Biochemist: The site on this DUF370 domain-containing protein from Bacillales mixes greasy side chains, charges and strand backbone. How does a nanobody cover the grease without leaving polar groups unpartnered?

The target sequence is: MYVDVGFSNYVEANKIVTISRPDSSPIRRMAQKAKEEGRYIDLTQGKKTRSVIVSSDQKGTIIIGSAVQTSTIISRLDRARAKYDSASIGEIKTLELIGEGSSEQ

The starting nanobody, numbered sequentially rather than by an antibody scheme, is: QVQLQESGGGLVQAGGSLRLSCAVSGSTSNIFKTDWYRQAPGKQRELVASLYRDLLLNYADSVKGRFTITRDNAKNTVYLQMNSLKPEDTAVYYCHALEILGPYSGLYEDYWGQGTQVTVSS

The predicted pose of the binder on its target:
Amino acid sequence: MYVDVGFSNYVEANKIVTISRPDSSPIRRMAQKAKEEGRYIDLTQGKKTRSVIVSSDQKGTIIIGSAVQTSTIISRLDRARAKYDSASIGEIKTLELIGEGSSEQ
Amino acid sequence: QVQLQESGGGLVQAGGSLRLSCAVSGSTSNIFKTDWYRQAPGKQRELVASLYRDLLLNYADSVKGRFTITRDNAKNTVYLQMNSLKPEDTAVYYCHALEILGPYSGLYEDYWGQGTQVTVSS
């Protein structure tokens, strides 16, 4: 299940650890350390960062800067969860990209 | 030491589908990103789709909604499913992998496959 995070970028929803605003001191320090370590992915295309997404797998954590507001990403996740719950039962269709056809907002 | 082998290219009529495969072998533990690029005659190579491990997907605007990048971890194979093909999709398609060389180094190594031809007739 993938969530649209702007500019045709899609994050695996089940691997999202946190979605945060970029402007708190702990988030800024985490993002700076990730940049220094090559674990930061800037998806803003030069626009203002509106959200910071922490995503993790077996090989570690990446930090994603998005120009999409945190509330919008959370709304997209909630729609994905509602759709998943409606399709619950053994033959769950692999969800298409959430927010497909939407431009960055 | 990463080796990339593409397959699945060919001729197809407009509106048709193809699935490209990129078999990834060798020391794959530090592969951070796997991509599909394409190059039409006389044009610069362009990014088509990206896969950042199992965490993040990206698509070029020209292929969004028609192409899908996926990975089979058991086979170490990355796929590009291409639907609703157009003559403008005619190109040599290249698999590309980015290996990060150690933490904090900022160094990386690029690996390229030999390419596979996709031709879409009108």

Structural biologist: We can compare mutations, each round building on the best design so far, the parent sequence. All structures and outcomes here are computed, not measured.

Biochemist: What does L57G, in CDR2, do?

Structural biologist: The modelled interaction gets much weaker, so L57 stays. It packs on target Y2 and pairs backbones with target Y10, whereas the glycine variant has no reliable pose. Glycine probably both removes the packing and loosens the backbone.

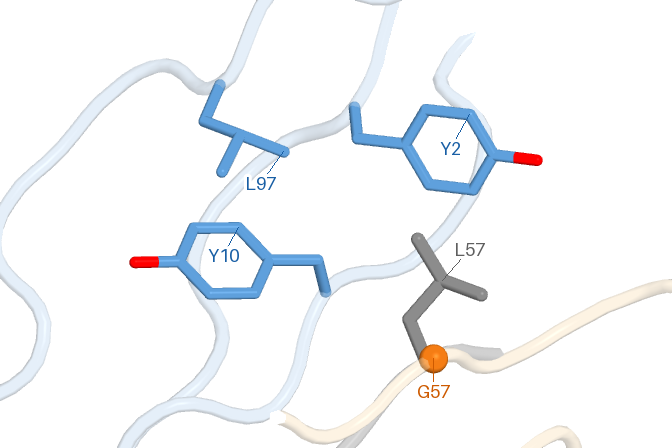
L57G near target Y2, Y10 and L97, with the old side chain gray, the new one orange and target residues blue. These views use one predicted model apiece and draw its polar contacts as dashes; the text goes by what most predictions agree on, which may be fewer bonds.

Biochemist: And F32L in CDR1 with Y52N in CDR2?

Structural biologist: The pair is predicted to be very damaging and is dropped. F32 has no steady contact, Y52 rests on target I41, and the variant cannot be placed with confidence. Asparagine may cover I41 poorly, but either mutation could be responsible.

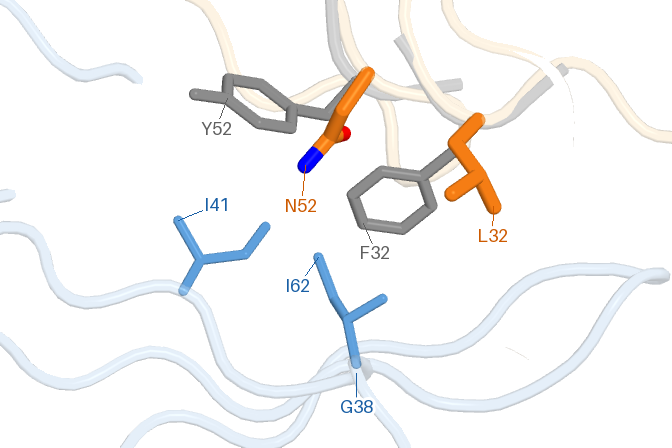
F32L and Y52N laid onto the parent's pose, near target G38, I41 and I62.

Biochemist: What about Y59D, in CDR2?

Structural biologist: It is expected to be a far weaker binder, and the parent stands. Y59 pairs backbones with target S8 and packs on target Y10 and L97. With aspartate the pose becomes uncertain, plausibly because a small charged group cannot replace the ring.

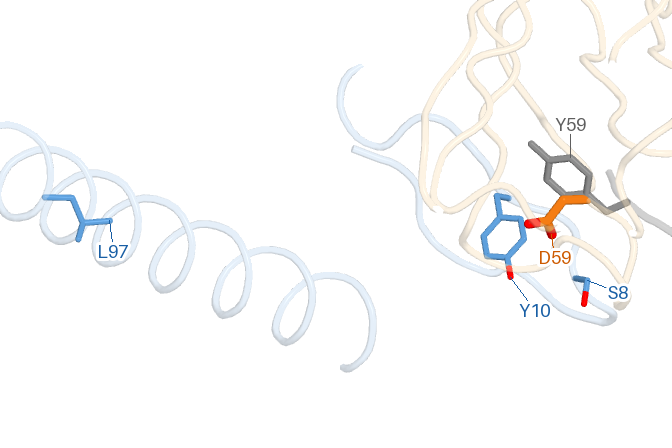
Y59D beside target S8, Y10 and L97.

Biochemist: How does its neighbour fare, with N58K?

Structural biologist: It is predicted to be tolerated, with no real gain, so it is not kept. Asparagine hydrogen-bonds to target N9 and the S8 backbone. In a shifted pose, lysine still lies against N9 but bonds to the target's F7 backbone, apparently an even trade.

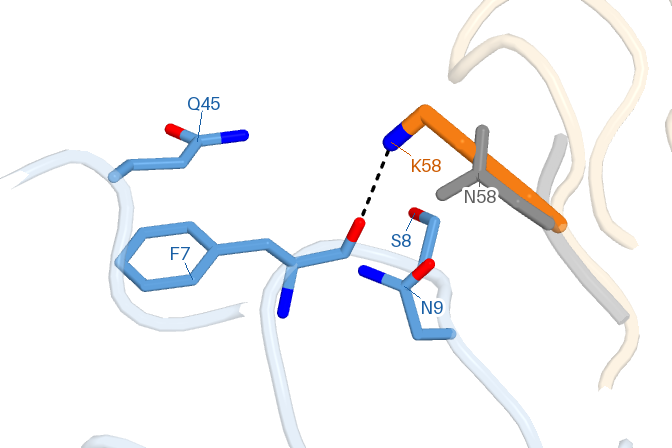
N58K among target F7, S8, N9 and Q45.

Biochemist: What happens with Y104G and G106P, in CDR3?

Structural biologist: The modelled interaction gets stronger, and this becomes the parent sequence. Y104 packs on target E37, while glycine only grazes E36 to G38, and position 106 has no steady contact either way. Contacts don't explain the gain; the pair may reshape the loop.

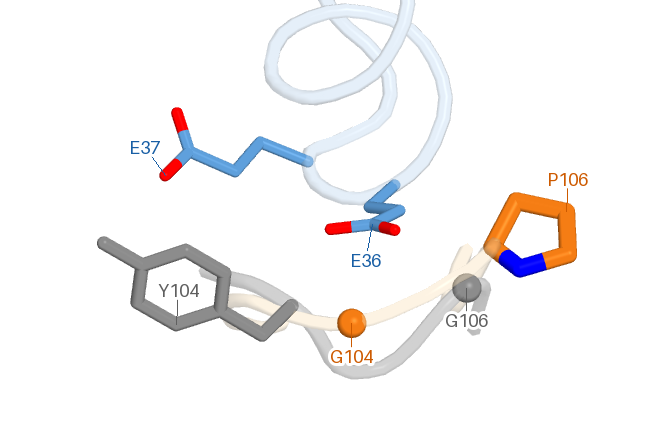
Y104G and G106P near target E36 and E37.

Biochemist: And R53L with N58S, both in CDR2?

Structural biologist: They are predicted to be advantageous, and both carry forward. R53 forms a salt bridge with target D57, bonds to the G60 backbone and packs on K59 and I62; leucine simply packs on D57 and I62. S58 keeps only the hydrogen bond to target N9.

Nearby, binder D54 gains a backbone bond to target K15, and binder L55 trades target D57 for I64. The salt bridge seems dispensable, perhaps because water competes for the charges, though neither mutation alone can be credited.

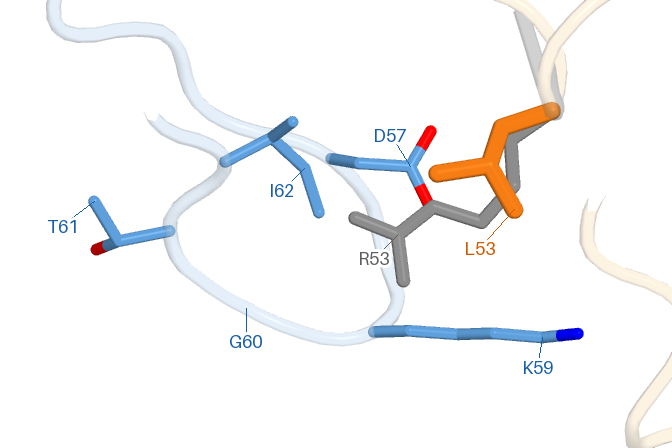
R53L beside target D57, K59, G60, T61 and I62.

Biochemist: What does L56N do in that loop?

Structural biologist: The modelled interaction gets much weaker, so leucine remains. It sits against target V11, I41 and L43, and the asparagine variant finds no convincing pose. An amide there would presumably shed water without finding hydrogen-bond partners.

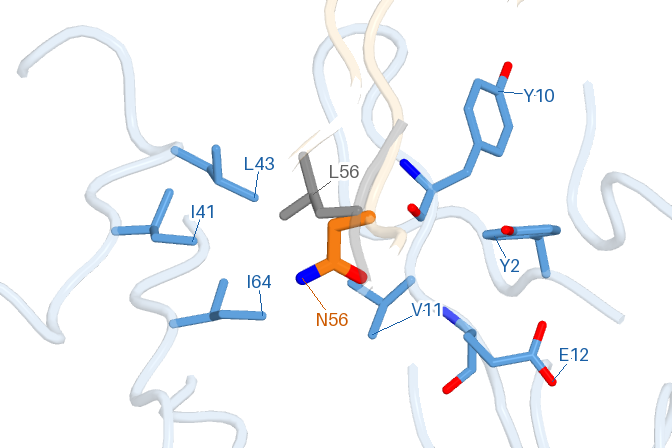
L56N laid onto the parent's pose, with target residues including V11, I41, L43 and I64.

Biochemist: How about L55Y with Y59E, also in CDR2?

Structural biologist: That variant is expected to be a much weaker binder and is set aside. L55 pairs backbones with target E12 and packs on K15, S55, I62 and I64, while Y59 lies on target Y10. No dependable pose survives. Tyrosine may crowd position 55, or glutamate may repeat aspartate's trouble at 59.

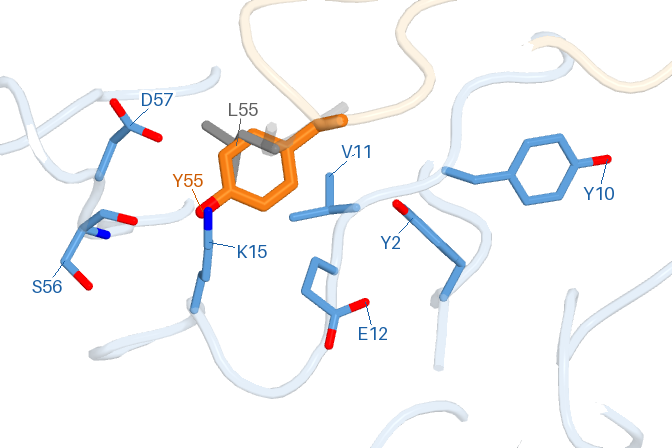
L55Y laid onto the parent's pose, with target residues including E12, K15, S56 and D57.

Biochemist: And N30Y in CDR1 with Y59L?

Structural biologist: Together they are predicted to be severely damaging, and neither is kept. N30 only brushes target K59, whereas Y59 engages target S8 and Y10. The variant's placement is unreliable; I suspect the lost ring, but this round cannot separate the mutations.

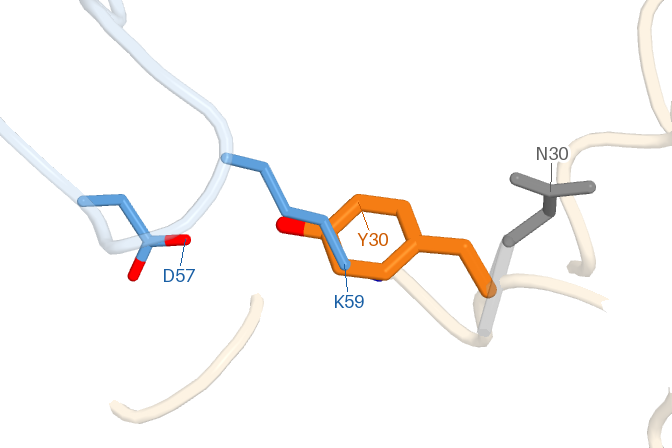
N30Y laid onto the parent's pose, near target D57 and K59.

Biochemist: What comes of P103S, in CDR3?

Structural biologist: The modelled interaction gets much stronger, giving a new parent sequence. Proline hardly meets target E36 and E37, and serine makes no steady contact. Elsewhere, binder F32 now packs on target R39, and binder Y108 packs on target G38 and bonds to its backbone, although D54 loses its bond to K15. Removing proline's constraint may let CDR3 settle better.

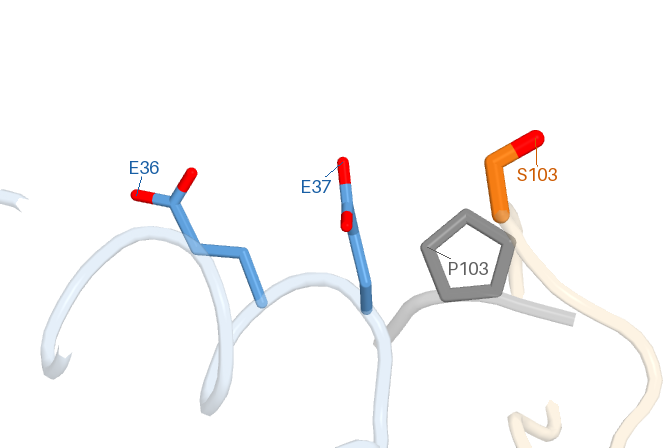
P103S near target E36 and E37.

Biochemist: What about L57Q with S58N, in CDR2?

Structural biologist: This is expected to be a far weaker binder, so the parent is unchanged. Glutamine keeps leucine's contacts and adds a hydrogen bond to target Y2; asparagine regains the target's S8 backbone and packing on N9. Yet the pose shifts, and binder F32 leaves target R39. Added hydrogen bonds apparently don't compensate, whichever mutation causes the shift.

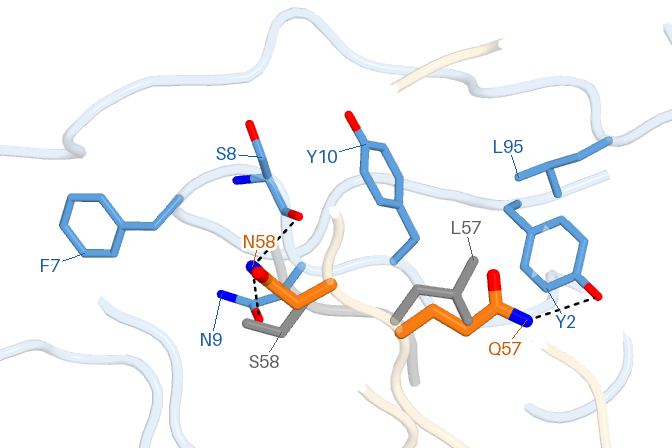
L57Q and S58N, with target residues including Y2, S8, N9 and Y10.

Biochemist: And D54N, in the same loop?

Structural biologist: The modelled interaction is essentially unchanged, and D54 stays. Aspartate only skims target Y2, E12 and K15. Asparagine makes a backbone bond to K15, and binder L55 picks up target V11. The charge seems to matter little in this parent.

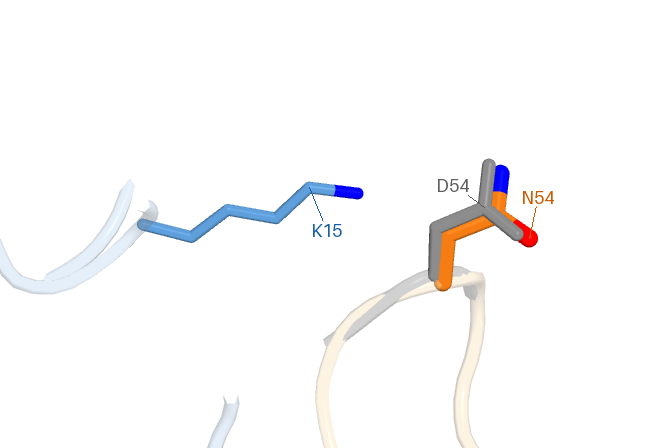
D54N beside target K15.

Biochemist: What does Y59L do alone?

Structural biologist: It is predicted to be highly damaging and is discarded. Tyrosine's contacts with target S8 and Y10 give way to an uncertain pose. Since leucine and aspartate each fare badly alone, this position probably needs tyrosine's shape, beyond mere greasiness.

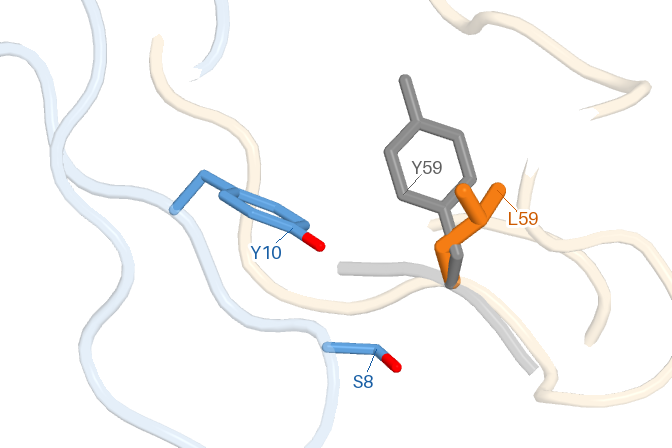
Y59L laid onto the parent's pose, beside target S8 and Y10.

Biochemist: How does I100N, in CDR3, compare?

Structural biologist: The modelled interaction gets far weaker, so isoleucine stays. It packs on target G38 and R39, while asparagine bonds to the E37 backbone instead. Binder D54 and S105 gain backbone bonds to target K15 and E36 respectively, but these seem not to repay the lost packing.

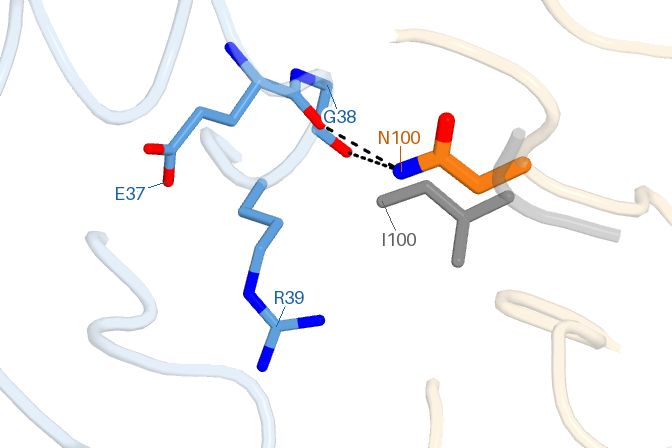
I100N beside target E37, G38 and R39.

Biochemist: And I100M?

Structural biologist: It too is expected to be a much weaker binder and is left behind. Methionine makes no steady contact in place of isoleucine's. Binder F32 also loses target R39 and I41, and binder L56 loses V11. Isoleucine's compact, branched shape may brace the surrounding interface.

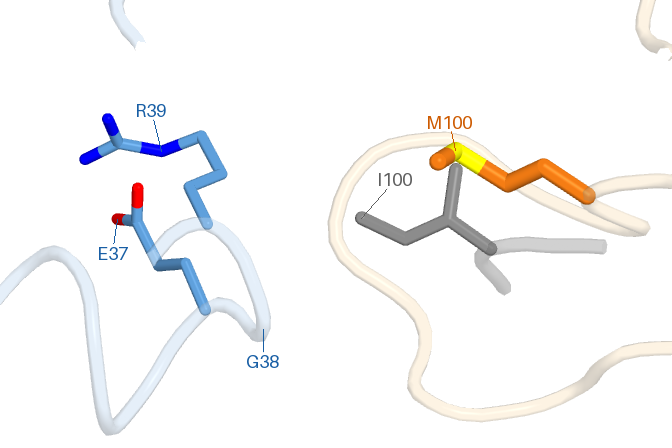
I100M beside target E37, G38 and R39.

Biochemist: What about L55I, in CDR2?

Structural biologist: It is predicted to be advantageous and is kept. Isoleucine preserves the backbone pairing with target E12 and packing on K15, S55 and I62, while exchanging I64 for S56 and D57. Binder F32 gains target I62, and binder L53 gains K59 and G60, though binder S29 loses its bond to K59 and L56 loses V11. Branching nearer the backbone may seat the loop better.

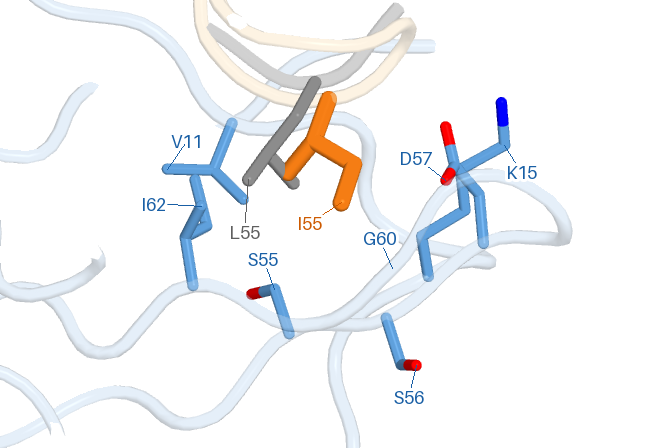
L55I, with target residues including K15, S55, S56, D57 and I62.

Biochemist: Which design is best overall?

Structural biologist: The one carrying R53L, L55I, N58S, P103S, Y104G and G106P. It has a confidently modelled interface and is expected to be a much stronger binder than the start.

Its sequence is: QVQLQESGGGLVQAGGSLRLSCAVSGSTSNIFKTDWYRQAPGKQRELVASLYLDILLSYADSVKGRFTITRDNAKNTVYLQMNSLKPEDTAVYYCHALEILGSGSPLYEDYWGQGTQVTVSS

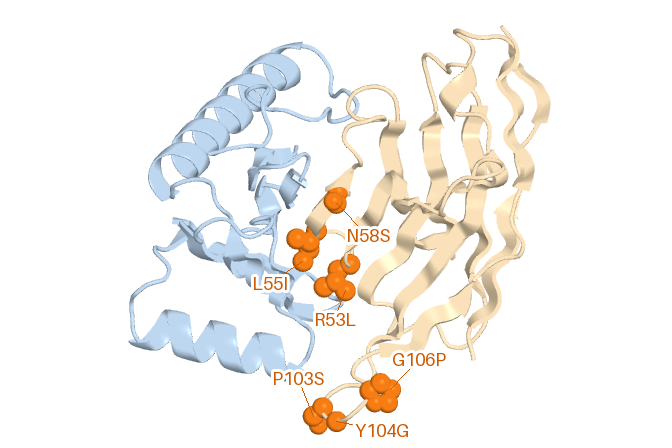
The whole final complex, with the target pale blue, the binder pale orange and side chains differing from the start as orange spheres.

Biochemist: So what does this target want from a binder?

Structural biologist: The predictions favor a CDR2 whose positions 55, 57 and 59 pair backbones with target E12, Y10 and S8. They favor isoleucine at 55, leucine at 56 against target I41 and L43, leucine at 57 against Y2, and tyrosine at 59 against Y10. Binder F32, Y52 and L53 extend the cover over target I41 and I62, while 54 and 58 accept some polar substitutions.

In CDR3, they favor isoleucine at 100 against target R39, serine over proline at 103, and G104 with P106, with Y108 resting on target G38. They argue against glycine at 57, asparagine at 56, losing the ring at 59, and trading well-fitted packing for extra hydrogen bonds.